Substitutions in a nanobody designed against a DsrE family protein

The target, a DsrE family protein from a Candidatus Manganitrophaceae bacterium: MKIGILMSTGPEHQNGHTVFALTEAFLATSHEVHLFLMDDGIFHIVKKNKIGIVAKLEKLLSKQMCVSICTQSAEKRGISESETLSGVQWLSQHTLARIVADSDRFLSFGT

The starting binder, a nanobody (VHH) of 122 residues: QVQLQESGGGLVQAGGSLRLSCAASGTVTKNNRMGWYRQAPGKERELVASILNPLSINYADSVKGRFTISRDNAKNTVYLQMNSLKPEDTAVYYCAVDLGEFPRFDEDNTYWGQGTQVTVSS

The site took in target strand residues K2 to G4, E32 to H34, M65, C66 and Q89 to L91, the loops beside them, and helical residues including R98, I99 and D102. The nanobody's CDR3 lay against the stretches around target K2, E32, Q64 and D102, while CDR1 and CDR2 reached the region from target S86 to L91. Residues are numbered sequentially along each chain, with no antibody numbering scheme.

All structures and effects on binding described here came from a structure prediction model, and none was measured in a laboratory. Each variant was made from the running best, initially the starting binder, and compared with it.

Variant 1. The substitution P103A replaced a CDR3 proline that had rested against target E32, Q64, M65 and C66. Predicted affinity was lower, and the model could not place the variant with confidence. Proline both offers a nonpolar ring and restricts the backbone, so alanine may have cost some packing and some of the loop's shape.

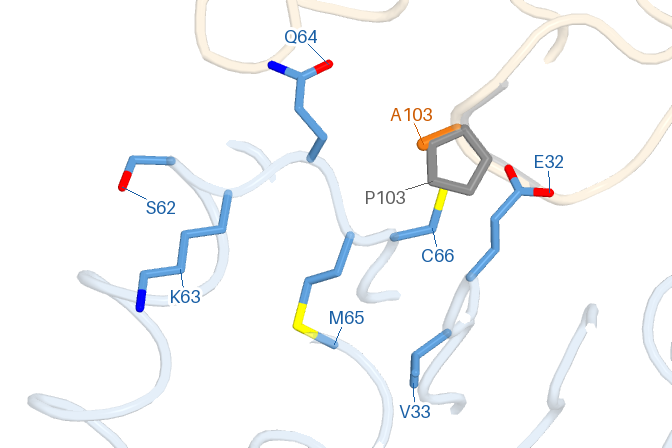
P103A near target E32, Q64, M65 and C66, with the old side chain gray, the new one orange and target residues blue, as in all close-ups. Dashes in these pictures mark polar contacts in a single prediction; the text counts only contacts that most of the models share.

Variant 2. F102Q and P103W changed neighbouring CDR3 residues. Binder F102 had nestled among target K2, I3, G4, E32, V33, H34, D102 and S103, next to the patch covered by P103. The variant was far less likely to bind, by the model, and had no reliable pose. Either a polar amide in place of the phenyl ring or a bulky indole in place of proline could have spoiled the fit.

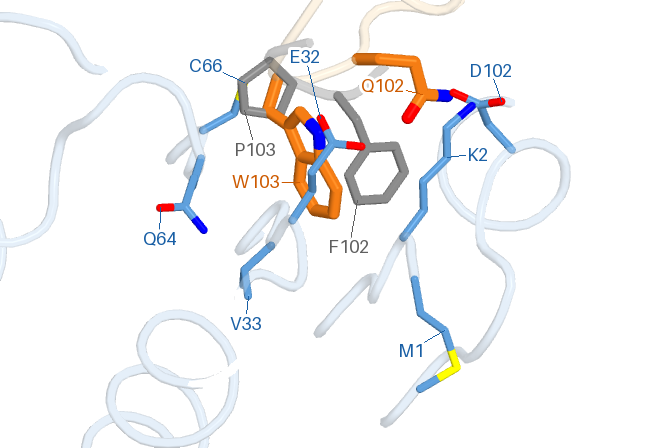
F102Q and P103W overlaid on the earlier pose, with target K2, E32, V33, Q64 and D102.

Variant 3. L55G removed a CDR2 side chain that had leaned on target S86. Predicted affinity fell sharply, and no dependable binding geometry emerged. That modest contact does not explain so large a loss. Glycine also loosens the backbone, which may have mattered in this version of the binder.

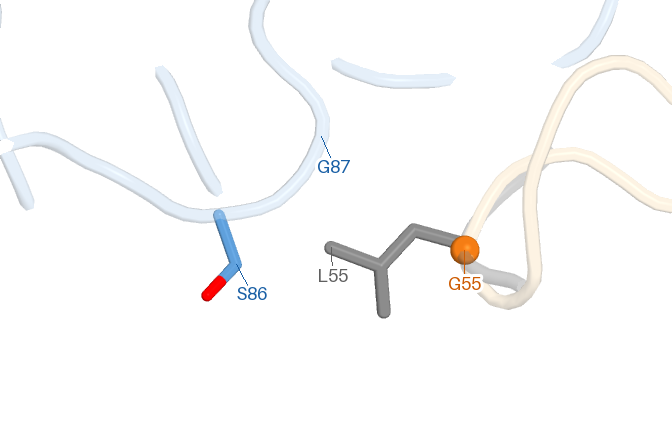
L55G overlaid on the earlier pose, beside target S86 and G87.

Variant 4. F102Y added a hydroxyl to the CDR3 ring that sat between target K2, H34 and D102. The modelled interaction got much weaker, leaving the binder's position uncertain. As this was the only change, the likely reading is that the pocket had no room for the extra oxygen, or no partner to compensate for burying it.

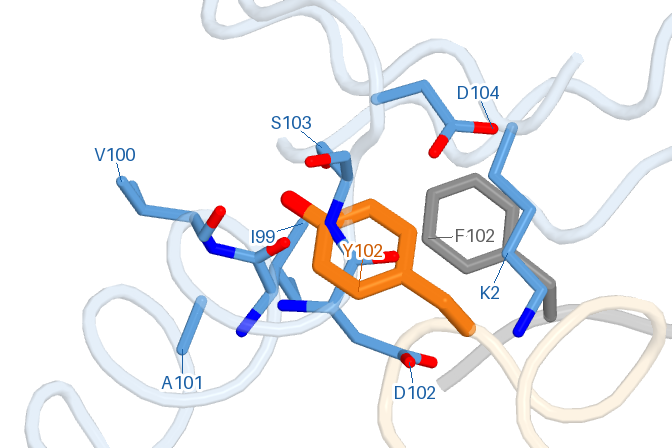
F102Y overlaid on the earlier pose, among target K2, I99, D102 and S103.

Variant 5. F102L exchanged the same ring for a branched aliphatic group, while D106Q neutralized a CDR3 aspartate that had lain against target K2 and formed a salt bridge with it. Together they were expected to reduce affinity greatly, and the model found no convincing pose. Leucine lacks a flat aromatic face and glutamine cannot form an ion pair, so either may have contributed.

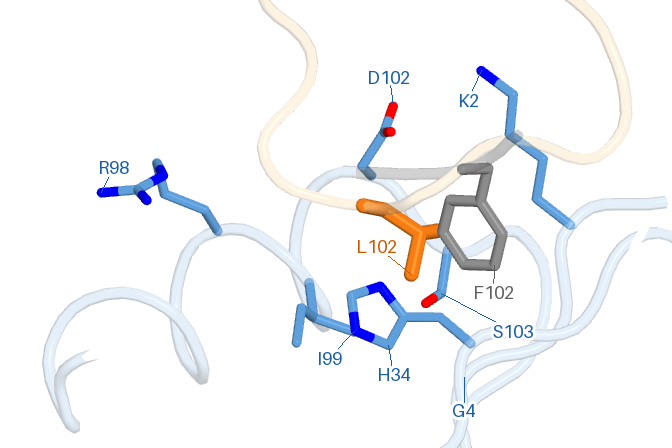
F102L overlaid on the earlier pose, with target K2, G4, H34 and D102.

Variant 6. N58Y and D106Y introduced tyrosines at a CDR2 position with no lasting target contact and at the CDR3 aspartate paired with target K2. Predicted affinity was much lower, and the complex could not be modelled confidently. Replacing the salt bridge with a bulky neutral ring is a plausible cause, although the substitutions were not tested separately.

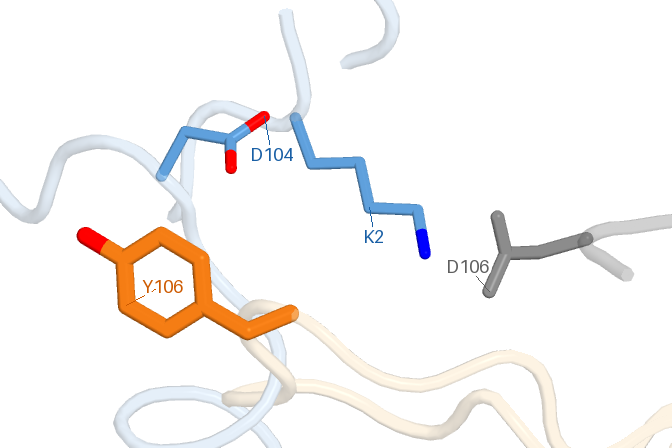
D106Y overlaid on the earlier pose, near target K2 and D104.

Variant 7. L52I and S56A were conservative substitutions in CDR2, where L52 had only grazed target C66 and Q89, and S56 had brushed target S62. By the model, this variant was far less likely to bind, with no settled pose. Such faint contacts do not account for the result. Isoleucine's branching near the backbone, or loss of the serine hydroxyl, might have altered the loop.

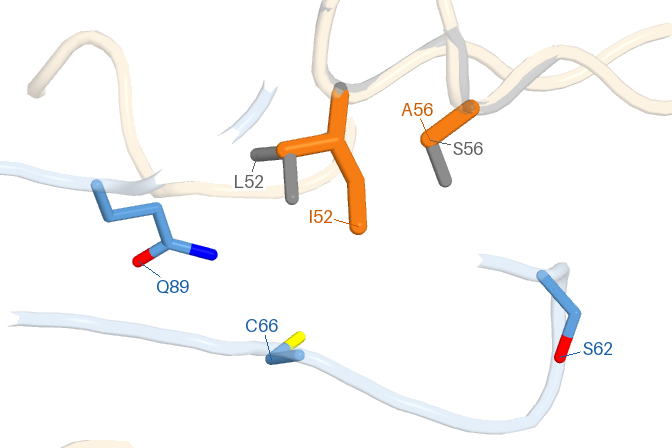
L52I and S56A overlaid on the earlier pose, with target S62, C66 and Q89.

Variant 8. K30R kept the positive charge of a CDR1 residue that had made only glancing contact with target E81. Predicted affinity fell, and the binder's placement became uncertain. Arginine can ordinarily pair with glutamate, so the contacts offer no clear explanation. The starting binder remained the running best.

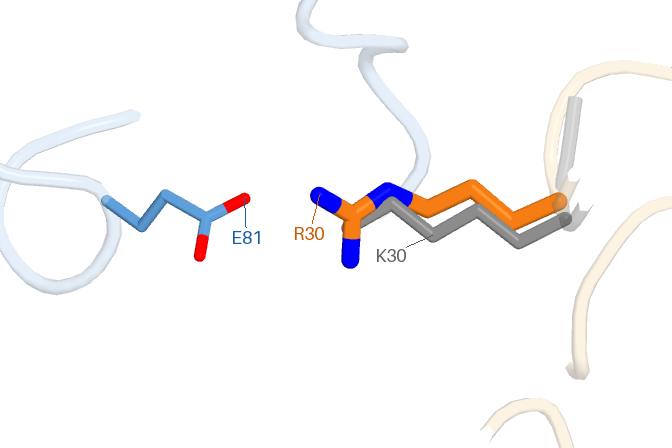
K30R overlaid on the earlier pose, beside target E81.

Variant 9. N58Y, at the CDR2 position that lacked a stable contact, was combined with E101V in CDR3. Binder E101 had packed against target R98, I99 and D102, formed a salt bridge with R98, and hydrogen bonded through its backbone to H34 and D102. The modelled interaction got stronger, and this variant became the running best. V101 kept the backbone bond to H34 and the packing against R98 and I99, while Y58 still made no consistent contact. Elsewhere, binder N31 gained a backbone hydrogen bond to target Q89 and binder L55 reached target L61 and G87, though binder D106 stopped packing against target K2. Valine may have helped by withdrawing a negative charge from beside target D102, but the gain belongs to the pair.

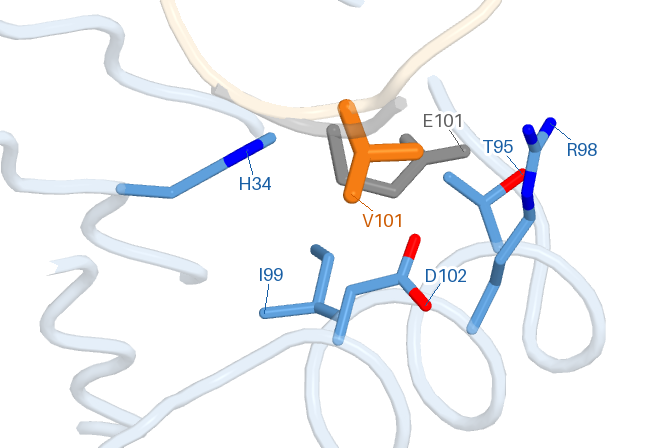
E101V among target H34, T95, R98, I99 and D102.

Variant 10. F102D put an acid in place of the CDR3 ring, and R104N shortened an arginine that had lain along target E32 and Q64, with a backbone hydrogen bond to E32. Predicted affinity dropped steeply, and no trustworthy pose remained. A carboxylate would probably be costly to bury near target E32 and D102, and asparagine lacks arginine's reach and charge.

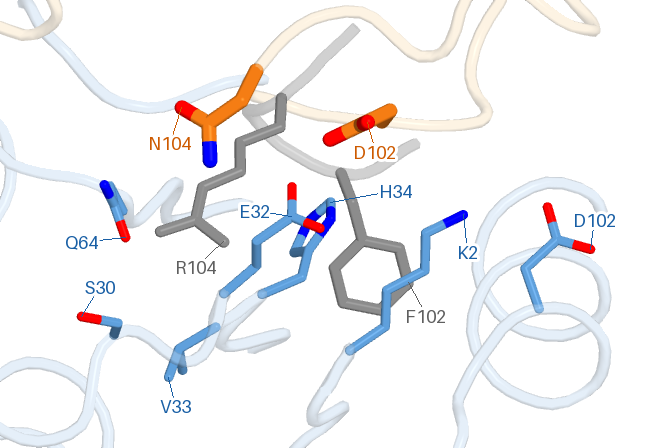
F102D and R104N overlaid on the earlier pose, with target K2, E32, H34, Q64 and D102.

Variant 11. N31V replaced a CDR1 residue that touched target L91 and bonded through its backbone to Q89. V101Q replaced the CDR3 valine lying against target R98 and I99. Predicted affinity was about the same, so the running best was retained. Q101 kept the valine's contacts and added packing and a backbone hydrogen bond with target D102, whereas V31 had no lasting contact. Binder K30 gave up a salt bridge with target E81 and moved against L91, and binder L52 and L55 lost packing against target Q89 and G87, respectively. Gains in CDR3 may have offset losses in the other loops.

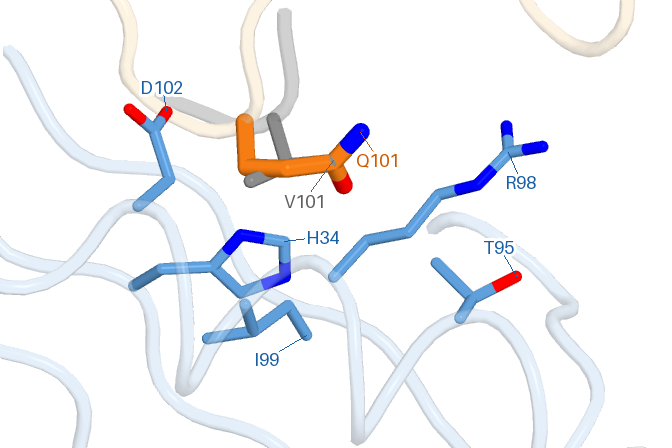
V101Q among target H34, T95, R98, I99 and D102.

Variant 12. F102V placed a small hydrophobic side chain where the CDR3 ring had met target K2, I3, E32, V33, H34, D102 and S103. The substitution was expected to reduce affinity severely, and the pose was unreliable. Nonpolar character was evidently not enough, probably because valine was too short to fill the space.

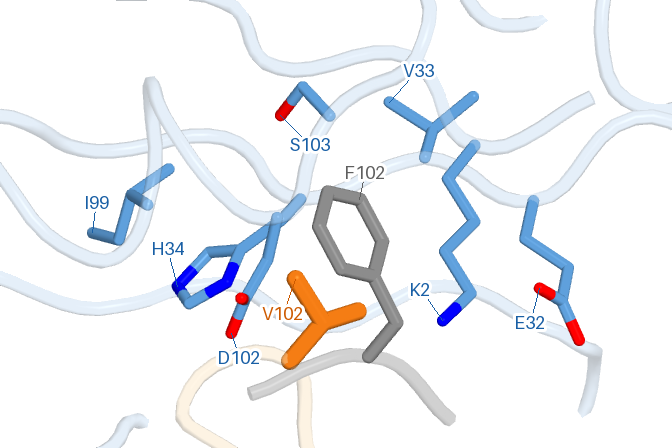
F102V with target K2, E32, V33, H34, I99 and D102.

Variant 13. F102N set a small, neutral amide into the same pocket between target K2, H34 and D102. The modelled interaction got far weaker, with no well-defined arrangement of the two proteins. Asparagine probably left a gap while also burying polar atoms that needed partners.

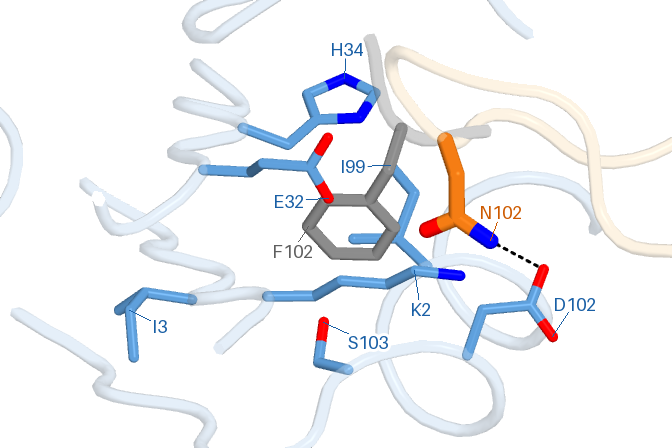
F102N with target K2, I3, E32, H34, I99 and D102.

Variant 14. L55G in CDR2 was paired with N109Y in CDR3. In the running best, binder L55 packed against target L61, L85 and G87 and shared a backbone hydrogen bond with S62, while N109 no longer held its starting hydrogen bond to target D102. Predicted affinity rose, and both substitutions were carried forward. Y109 lay against target D102 and hydrogen bonded to it. G55 only skimmed target L61, S86 and G87, and binder K30 lost its salt bridge with target E81. Tyrosine's longer reach plausibly helped, although it was not tested alone. The contrast with variant 3 suggests that the effect of L55G depended on the rest of the binder.

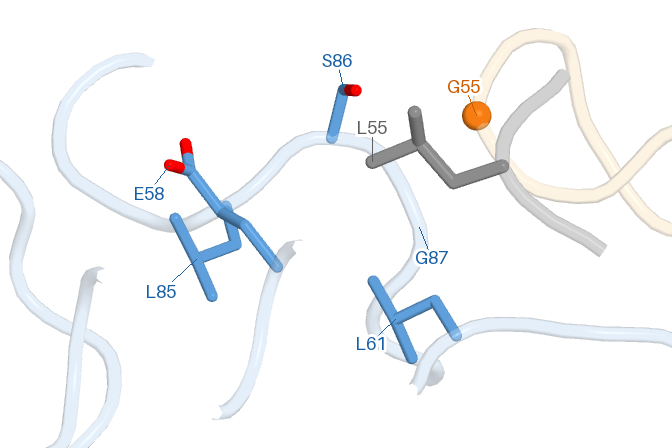
L55G near target L61, L85, S86 and G87.

Variant 15. P103R and Y109I changed the CDR3 proline covering target E32 and K63 to C66, and the tyrosine bonded to target D102. This variant was much less likely to bind, by the model, which could not position it reliably. Arginine would have loosened the loop and brought positive charge near target K63, while isoleucine could not supply tyrosine's hydrogen bond. Either could explain the loss.

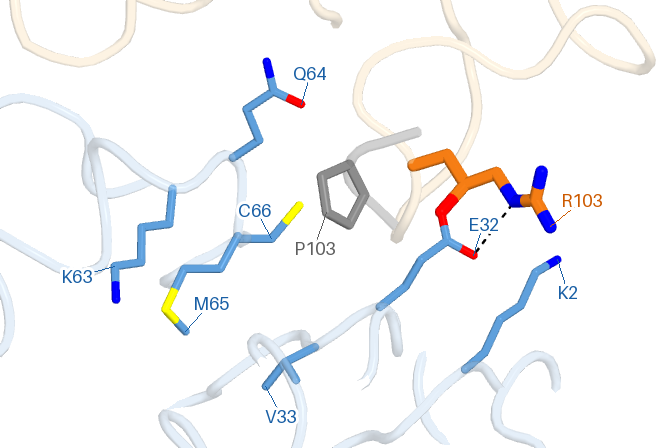
P103R with target E32, K63, Q64, M65 and C66.

Variant 16. S56N lengthened a CDR2 side chain that now made only slight contact with target G87. Predicted affinity was higher, and the variant took over as the running best. N56 formed a hydrogen bond to the backbone of target M65, and binder F102 gained packing against target I99. The amide probably reached a backbone group that serine was too short to engage. With no other substitution present, the improvement can be assigned to S56N.

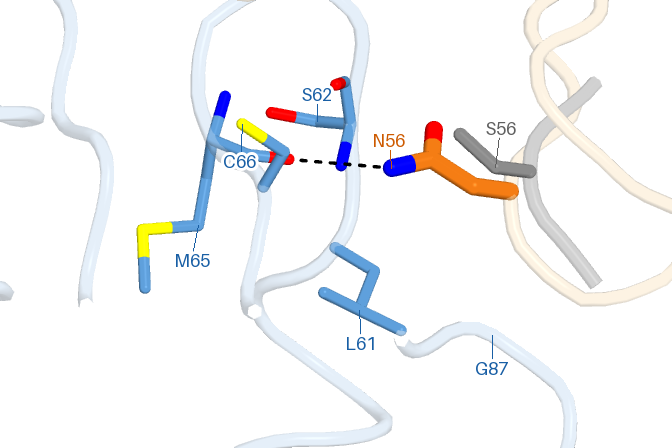
S56N among target L61, S62, M65, C66 and G87.

Variant 17. Y109W enlarged the CDR3 aromatic residue that had packed against and hydrogen bonded to target D102. The modelled interaction got much weaker. W109 made no sustained contact with the target, binder Y58 lost target K63, and binder P103 lost target E32 and K63. Binder F105 gained contact with target Q64, but binder R104 came close to the like-charged target K2. The indole apparently could not stand in for the phenol, and the disturbance seems to have spread across the interface.

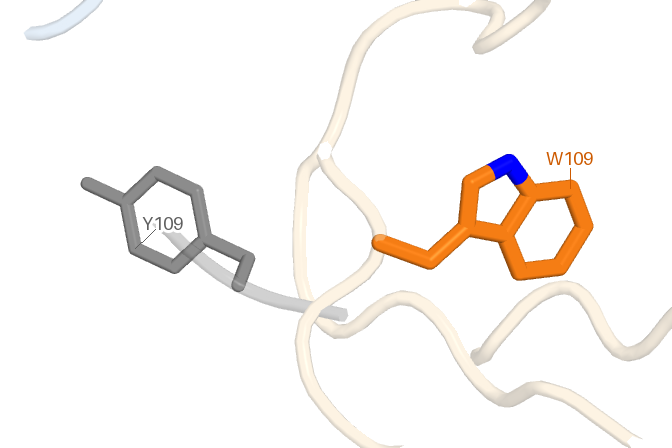
Y109W with the earlier binder overlaid on the new pose, and no target residue near enough to be drawn.

Variant 18. N53R replaced a CDR2 asparagine that touched target G87 and hydrogen bonded to the backbone of G87 and V88. F102Y again added a hydroxyl to the CDR3 ring set against target K2 to G4 and E32 to H34. Predicted affinity fell heavily, and no credible pose was found. Variant 4 suggests that tyrosine could have been enough to cause this, so the cost of replacing the short amide with arginine remains unknown.

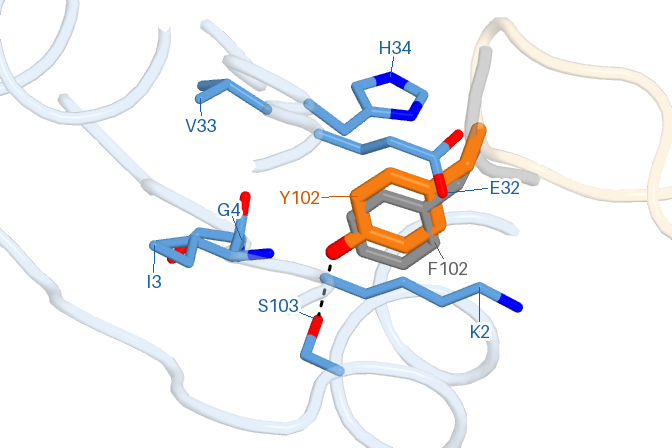
F102Y with target K2, I3, G4, E32, V33, H34 and S103.

The best design overall was variant 16, carrying L55G, S56N, N58Y, E101V and N109Y. Its interface was modelled with confidence, and its predicted affinity was far higher than that of the starting binder.

Its sequence: QVQLQESGGGLVQAGGSLRLSCAASGTVTKNNRMGWYRQAPGKERELVASILNPGNIYYADSVKGRFTISRDNAKNTVYLQMNSLKPEDTAVYYCAVDLGVFPRFDEDYTYWGQGTQVTVSS

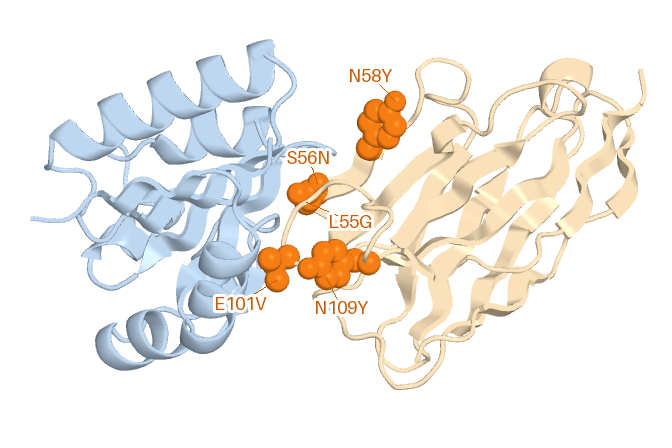
The whole final complex, with the target pale blue, the binder pale orange and the side chains that differ from the start as orange spheres.

Against this target, the predictions favor a CDR3 built around binder F102, whose ring filled the pocket between target K2 to G4, E32 to H34, I99, D102 and S103. Tyrosine, valine and asparagine each greatly lowered predicted affinity on their own, and no combination replacing F102 helped. Next to it, they favor the compact, rigid P103 against target E32 and K63 to C66. Binder R104, lying along target E32, and D106, paired with target K2, appear worth keeping, though each was changed only in combination.

Binder position 101 seemed more tolerant: valine and glutamine both preserved the backbone bond to target H34 and the packing on R98 and I99, without a salt bridge. At position 109, the predictions favor tyrosine, which both packed against and bonded to target D102. In CDR2 they favor short amides that reach the target's backbone, most clearly N56 to M65, with N53 to G87 and V88 less well tested. Binder N31 and Y58 added contacts with target L91 and K63, respectively, but their separate contributions were not established.

The changes to avoid, by these predictions, are replacing F102 or P103, enlarging Y109 to tryptophan, and introducing G55 alone into the starting binder. Even conservative substitutions at lightly touching positions, such as K30R or L52I with S56A, carried a predicted cost.